Minibinder substitutions against a Spirochaetota acylphosphatase

Target, an acylphosphatase from unclassified Spirochaetota (possibly one domain of the protein): MARRLILHGRVQGVCCRQYCSTYARNMGLSGAATNLYDGTVEVLLDTDDGIAIERYISALESNPRRVQFYGMIESIDSVDYTGAVRGDYRF

Starting minibinder, 86 residues: SKETKELIEEILNKIAGKGDDVFDPLMKAIMSGLRKILEEKLGTGGKSEKKIQKIEKEVAKKVSEVYVVIKNAILEANKKVLEKNL

Computed backbone of the complex, before any changes:
């Protein structure tokens, strides 16, 4: 069981996928980030650990390690995901 | 047809992904060059750091908005070609 996050805001063309990967690697999470053609970023996390997922979401929103990111995440949707964990930017 | 529409969306997503892979390093290079110039002209630390950060935020916003306009124009043009030929 995995988690699908949809990031809304100024999230494409701003190094957002690398930003997502950096926090995922820092937290030992596997997955992938994909720029969708509707302007959002999809992050698939290969975990069902709800506490880890919420920590990850909080980290993306607050950027506590000041990872370089040139955009702004305005909201994150979160749903359970049962498909293959694949994407443009693997971590 | 629904199948054709889905194929076109898949192709457009891949085209967009290739563009995104090129543009993220470009944004990073622009912002790095901007930081160097601002530090040379305004100094570092204190009040200068706040001013530099404000300018960086505004420039990044403007540059990313230009990218989105260009990306959407490219995707629309390719969509028209694909719809005509698929």
């Amino acid at each position: 069981m995995a988690r699908r996050l949809i990031l809304h805001g100024r999230v494409q063309g701003v190094c957002c996928r690398q930003y997502c990967s950096t926090y995922a690697r820092n937290m030992g999470l596997s997955g992938a980030a994909t720029n969708l053609y509707d302007g959002t970023v999809e992050v698939l996390l290969d975990t069902d650990d709800g506490i880890a997922i919420e920590r990850y979401i909080s980290a993306l929103e607050s950027n506590p390690r000041r990872v370089q990111f040139y955009g702004m995440i305005e909201s994150i949707d979160s749903v359970d995901y049962t498909g293959a964990v694949r994407g443009d930017y693997r971590f | 047809s629904k199948e054709t529409k889905e194929l076109i969306e898949e192709i457009l997503n891949k085209i967009a992904g290739k563009g995104d892979d090129v543009f993220d390093p470009l944004m990073k290079a622009i912002m790095s060059g901007l930081r160097k110039i601002l530090e040379e002209k305004l100094g570092t630390g204190g009040k200068s750091e706040k001013k530099i950060q404000k300018i960086e935020k505004e420039v990044a916003k403007k540059v990313s908005e230009v990218y989105v306009v260009i990306k959407n124009a490219i995707l629309e043009a390719n969509k028209k070609v694909l719809e005509k030929n698929l």

The site comprised the target's loop from Gln12 to Cys15, helical Cys16 and Arg17, strand residues Arg10, Asn35, Leu36 and Met72, and further loop residues Tyr37, Gln68, Tyr70 and Asp88. The starting binder met it with two helices. Helix 1 faced the Gly13 loop, Arg17, Asn35 and Tyr70, while helix 2 reached Arg10, Gln12 and Gly13.

All structures and outcomes here were predicted by a structural model and, however plausible, have not been verified by experiment. Each mutant was made from and compared with the parent, the best design up to that point.

1. With D24Y and K71Y, the modelled interface deteriorated sharply, and no reliable pose emerged. In the parent, Asp24 on binder helix 1 hydrogen-bonded to the backbone of target Cys15 and formed a salt bridge with Arg17, while Lys71 on helix 2 hydrogen-bonded to target Gln12. Tyrosine removed a charge and added a ring at both positions, so either could have been responsible.

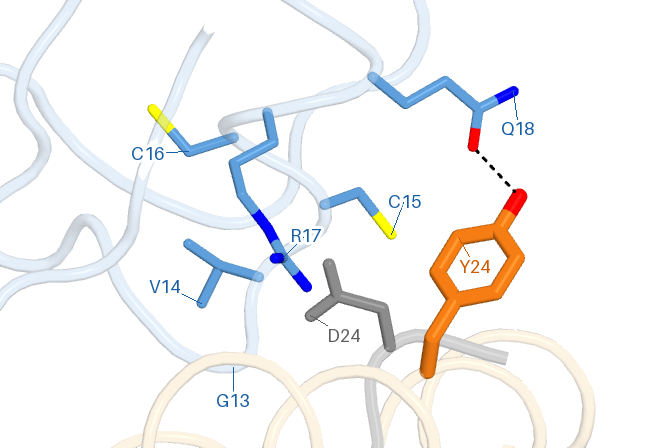
D24Y beside target residues Gly13 to Gln18, with the old side chain in gray, the new one in orange and the target in blue. Each close-up shows one of several predicted models, with close polar atoms joined by dashes; the discussion ignores those that don't recur across predictions.

2. E10D and Y67R together made the modelled interface deteriorate. Binder position 10, on helix 1, had no consistent target contact either way. On helix 2, Tyr67 had rested against target Gly13, and Arg67 kept that contact while adding a hydrogen bond to Gln12. Binder Asp20, however, lost its backbone hydrogen bond to target Arg17, and binder Phe23 left Gly13. The new contacts apparently did not compensate, and the parent was kept.

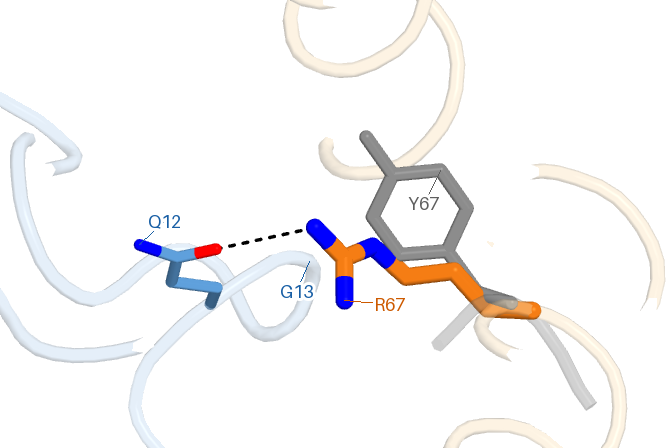
Y67R beside target Gln12 and Gly13.

3. K28F left the modelled interface essentially unchanged. Lys28 on binder helix 1 lay against target Tyr70, and Phe28 did likewise. The position seemed to need no positive charge and to gain little from a ring, and the substitution was not carried forward.

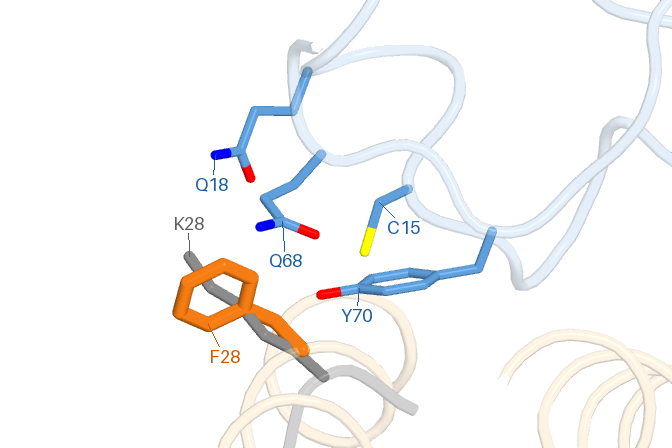
K28F among target Cys15, Gln18, Gln68 and Tyr70.

4. When D20E was paired with K28S, both on helix 1, the modelled interface deteriorated. Binder Asp20 had hydrogen-bonded to target Asn35 and, through its backbone, to Arg17, and Lys28 had leaned on target Tyr70. Lengthening the acid or shortening the lysine might have disturbed these contacts, but the mutant could not be placed reliably enough to tell.

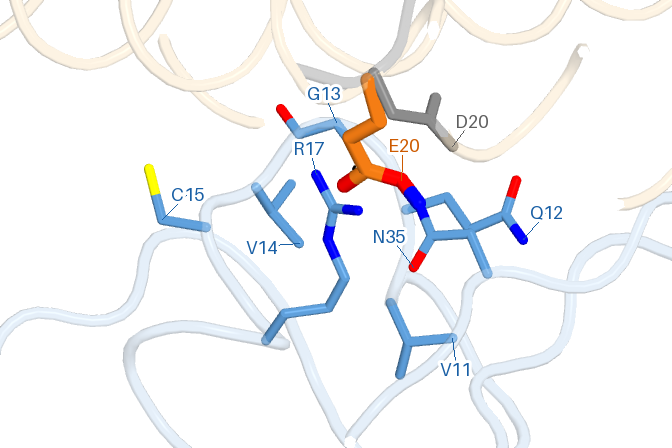
D20E near target Gln12, Gly13, Arg17 and Asn35.

5. The helix 1 substitutions N13R and D24N caused a large deterioration of the modelled interface, leaving no dependable pose. Binder Asn13 had only grazed target Tyr37, whereas Asp24 engaged Cys15 and Arg17. Asparagine resembles aspartate in shape but cannot form a salt bridge, which offered one explanation. The bulky, positive Arg13 could also have contributed.

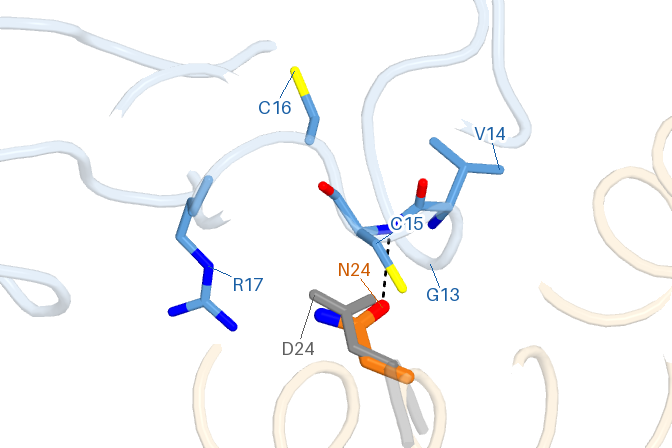
D24N beside target residues Gly13 to Arg17.

6. Combining A60W and Y67Q on helix 2 made the modelled interface deteriorate. Binder Ala60 had been in slight contact with target Arg10 and Tyr70, and Tyr67 had covered Gly13. The mutant's pose was uncertain, so crowding by tryptophan could not be distinguished from the loss of a ring over the glycine.

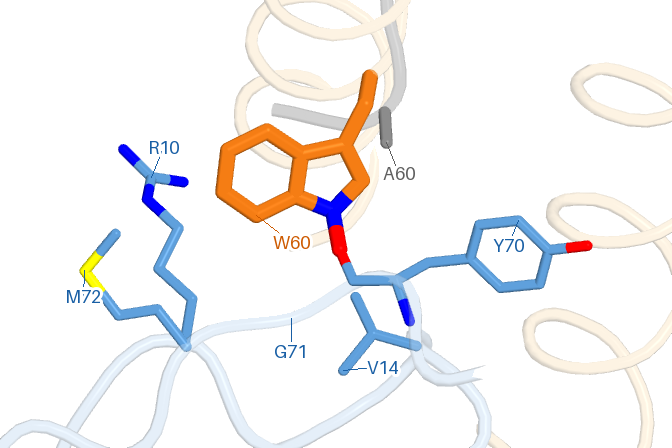
A60W near target Arg10, Val14, Tyr70 and Met72.

7. A60K alone was enough for the modelled interface to deteriorate severely, with no trustworthy pose. Although Ala60 on binder helix 2 scarcely reached target Arg10 and Tyr70, it could not be replaced freely. Limited room would fit both this result and the tryptophan mutant, and lysine may also have been repelled by Arg10.

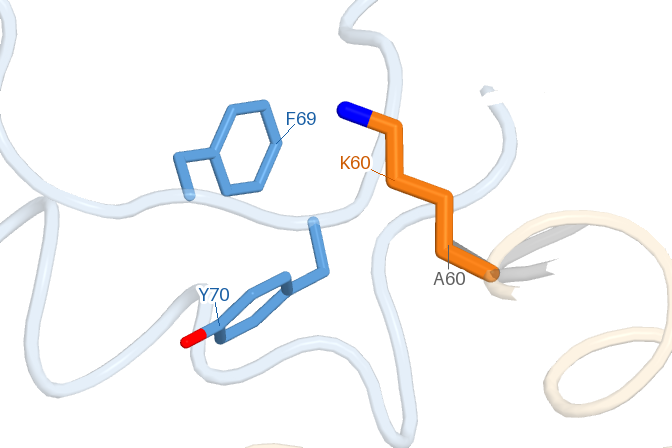
A60K beside target Phe69 and Tyr70.

8. With V68A, the modelled interface improved greatly, and this mutant became the parent. Neither side chain at this helix 2 position made consistent contact with the target. On binder helix 1, however, Leu12 now met target Tyr37, Asn13 met Leu36, and the Ala16 backbone hydrogen-bonded to Asn35. Binder Asp20 gave up its backbone bond to Arg17 and its packing against Asn35. The effect appeared indirect: alanine, being smaller and more helix-favoring than valine, may have let the helices settle differently.

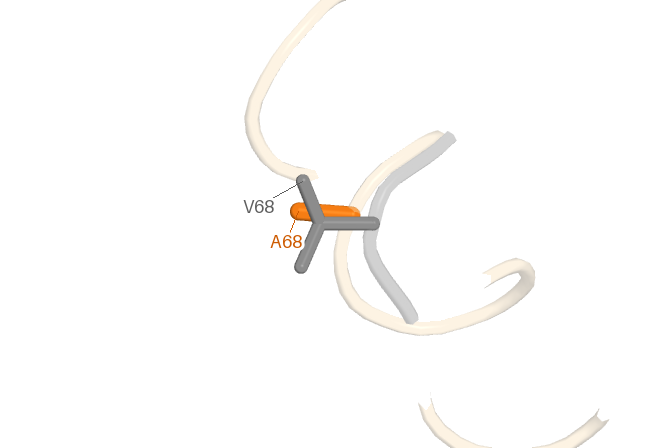
V68A, with no target residue close enough to be drawn.

9. After D24W, the modelled interface deteriorated drastically and no credible pose remained. In the new parent, Asp24 on binder helix 1 hydrogen-bonded to the backbone of target Val14 and Cys15 and paired with Arg17. Tryptophan is large and cannot accept those bonds. This single substitution suggested that the site required a compact negative group, consistent with the earlier tyrosine and asparagine mutants.

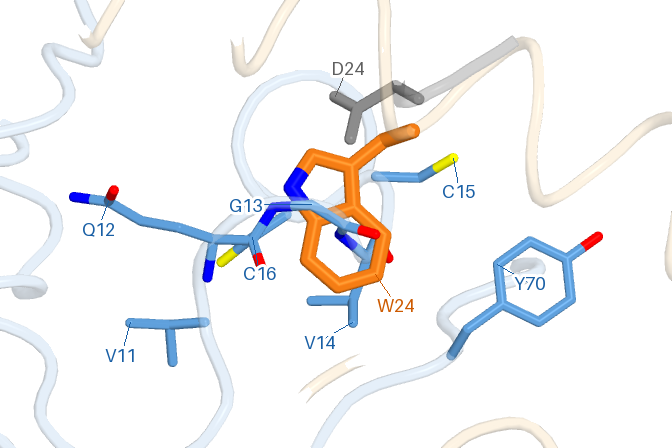
D24W laid onto the parent's pose, near target residues Val11 to Cys16 and Tyr70.

10. D20N produced a marked deterioration of the modelled interface. Asp20 on binder helix 1 lay against target Gln12 and hydrogen-bonded to Asn35 and the Gly13 backbone. Asn20 kept the Gly13 bond and added one to Gln12, but only packed against Asn35, and binder Ala16 lost its bond to Asn35 as well. A carboxylate, which accepts hydrogen bonds at both oxygens, seemed better suited here than a neutral amide.

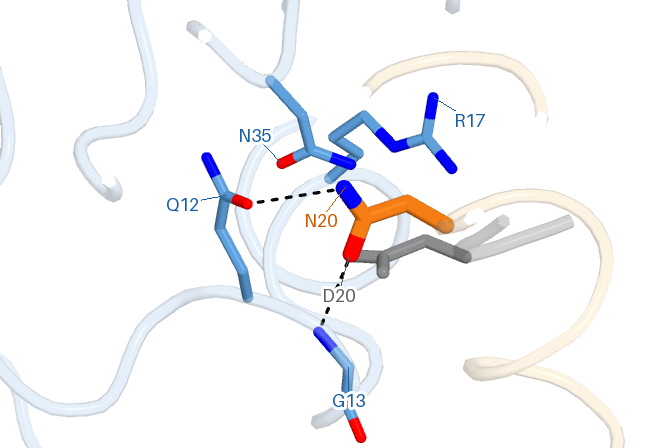
D20N among target Gln12, Gly13, Arg17 and Asn35.

11. In the mutant carrying D20Y and K61R, the modelled interface deteriorated substantially. On binder helix 2, Arg61 lay against target Arg10 just as Lys61 had. On helix 1, Tyr20 retained none of the aspartate's contacts with target Gln12, Gly13 and Asn35. The hydrogen bonds from binder Ala16 to Asn35 and from binder Lys71 to Gln12 also disappeared. These losses pointed toward position 20, although the two substitutions were not separated.

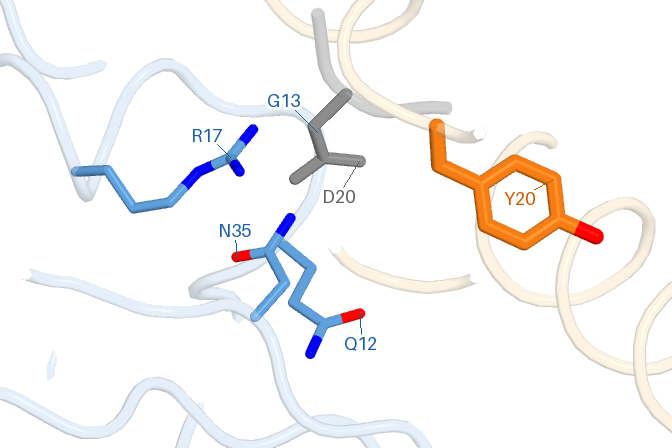
D20Y near target Gln12, Gly13, Arg17 and Asn35.

12. D20E, this time alone, made the modelled interface deteriorate steeply. Glu20 on binder helix 1 preserved the charge and the hydrogen bonds to target Gly13 and Asn35, and also reached Arg17. Yet binder Ala16 again lost its backbone bond to Asn35, as it had with asparagine and tyrosine at position 20. The extra methylene may have displaced the helix, implying that aspartate's length mattered as well as its charge.

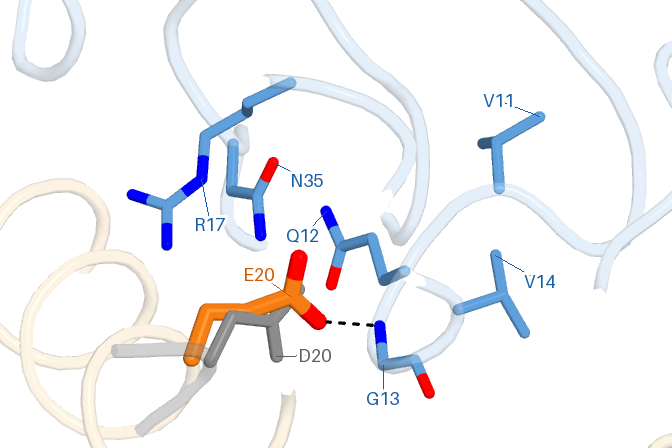
D20E beside target residues Val11 to Val14, Arg17 and Asn35.

13. The modelled interface improved with F23L and K28V, both on helix 1, and the pair was carried forward. Binder Phe23 had rested on target Gly13, which Leu23 only brushed. Lys28 had by then only marginal contact with target Gln18 and Tyr70, and Val28 was similarly peripheral to Cys15, Gln68 and Tyr70. The contacts did not explain the gain, and neither substitution could be credited alone.

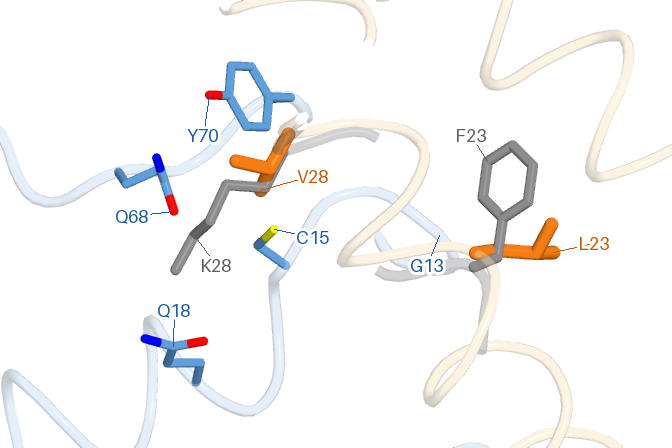
K28V and F23L near target Gly13, Cys15, Gln18, Gln68 and Tyr70.

14. M27N led to a large deterioration of the modelled interface. Met27 on binder helix 1 lay against target Tyr70. Asn27 still touched that ring and added a hydrogen bond to the target's Gly13 backbone. The bond probably did not repay the cost of putting a short polar amide where a flexible hydrophobic side chain had covered an aromatic surface.

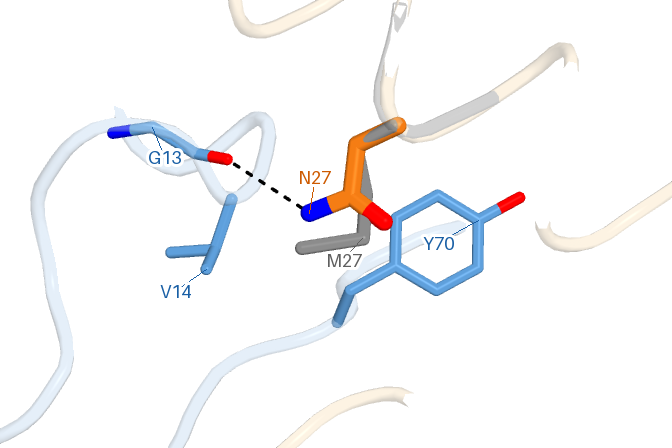
M27N among target Gly13, Val14 and Tyr70.

15. With Y67F, the modelled interface improved, giving a new parent. Both rings at this position on binder helix 2 rested on target Gly13, whose lack of a side chain leaves the backbone open to a flat partner. The tyrosine hydroxyl had no hydrogen bond to the target, so removing it may have avoided burying an unpaired polar group. A nonpolar preference would also fit the earlier arginine and glutamine mutants, though each carried a second substitution.

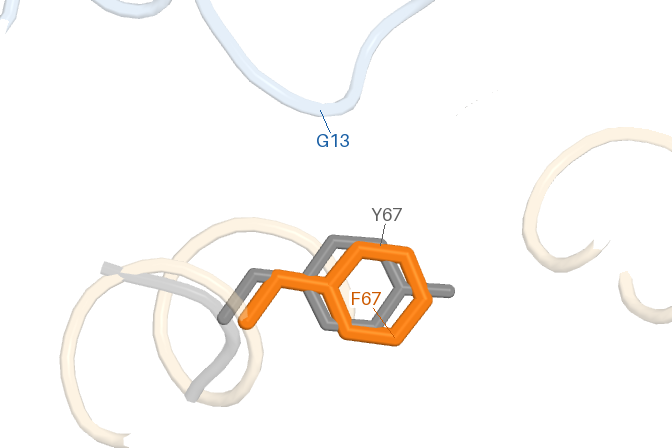
Y67F beside target Gly13.

16. Following D21S, the modelled interface deteriorated strongly. Asp21 on binder helix 1 had formed a salt bridge with target Arg17, which the shorter, neutral serine hardly reached. Binder Asp24 alone was apparently not a sufficient partner for this arginine.

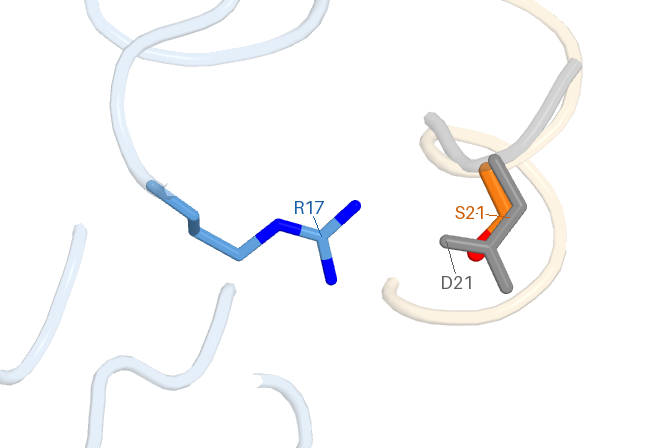
D21S beside target Arg17.

17. G17H resulted in a major deterioration of the modelled interface. Gly17 on binder helix 1 had made a backbone hydrogen bond to target Arg17, and His17 bonded to target Asp88 instead. Binder Asn13, Ala16 and Asp20 lost contacts with target Leu36, Asn35 and Gln12, respectively. Glycine probably allowed a close backbone approach that the histidine ring obstructed.

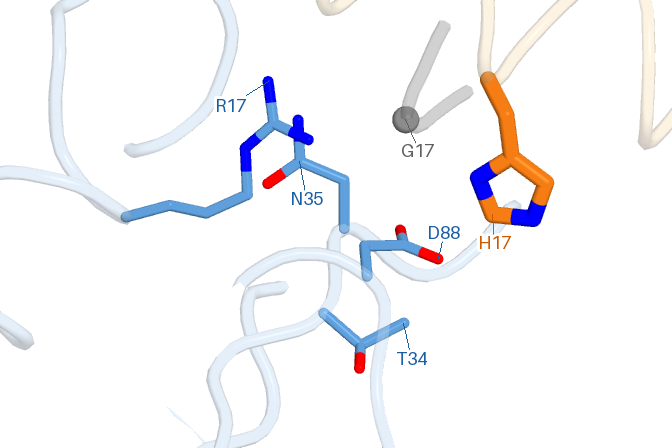
G17H among target Arg17, Thr34, Asn35 and Asp88.

18. With A16F and L75K, the modelled interface deteriorated considerably. On binder helix 1, Phe16 lay against target Gln12 and Tyr37 but lacked the alanine's backbone bond to Asn35. On helix 2, Lys75 touched target Tyr37 as Leu75 had. Binder Glu9 and Leu12 came away from Tyr37, and Asn13 from Leu36. The ring may have wedged helix 1 outward, though the new charge beside Tyr37 could also have hurt.

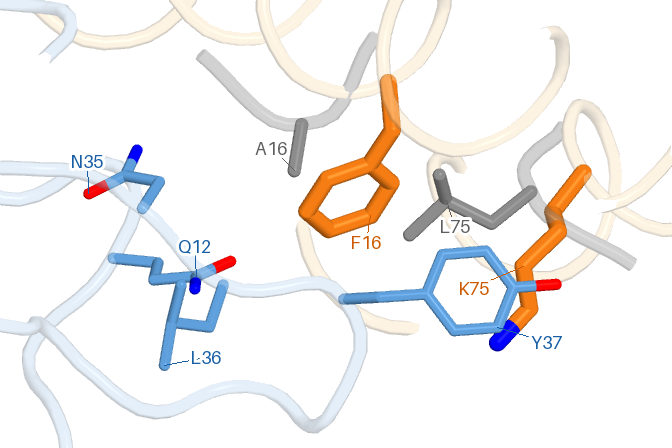
A16F and L75K near target Gln12, Asn35, Leu36 and Tyr37.

The best design overall was mutant 15, which combined V68A, F23L, K28V and Y67F. Its modelled interface was confidently predicted and greatly improved over the start.

Final sequence: SKETKELIEEILNKIAGKGDDVLDPLMVAIMSGLRKILEEKLGTGGKSEKKIQKIEKEVAKKVSEVFAVIKNAILEANKKVLEKNL

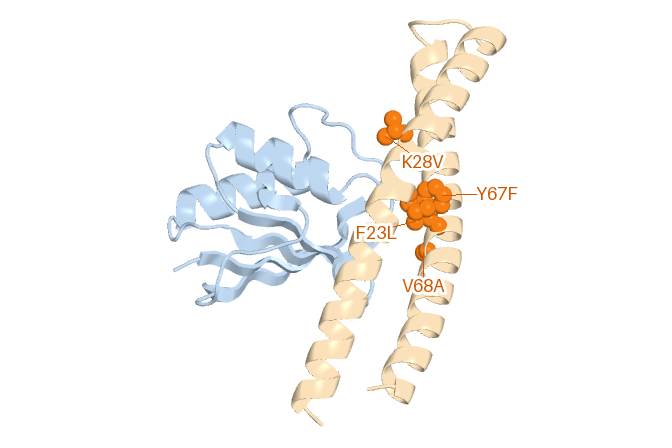
The final complex, with the target in pale blue, the binder in pale orange and side chains that differ from the start as orange spheres.

For this target, the predictions favored a cluster of aspartates on binder helix 1. Asp24 engaged the target's Val14 and Cys15 backbone and shared Arg17 with Asp21, while Asp20 bridged the target's Gly13 and Asn35. Neutral or bulky replacements fared poorly, and at position 20 so did glutamate. The predictions also favored small residues where the chains came close: binder Gly17 and Ala60 and, less certainly, Ala16. Alanine was preferred to valine at position 68, away from the target.

Around this polar center, the preferred binder had hydrophobic side chains, with Met27 and Met31 on target Tyr70, Leu12 and Leu75 on Tyr37, and Phe67 over Gly13. Binder Ser64 and Lys71 added hydrogen bonds to target Arg10 and Gln12, although neither was varied alone, and position 28 appeared comparatively tolerant. The changes to avoid, by these predictions, were altering the aspartates, enlarging the small residues, and trading hydrophobic packing or close backbone contact for a new side-chain hydrogen bond.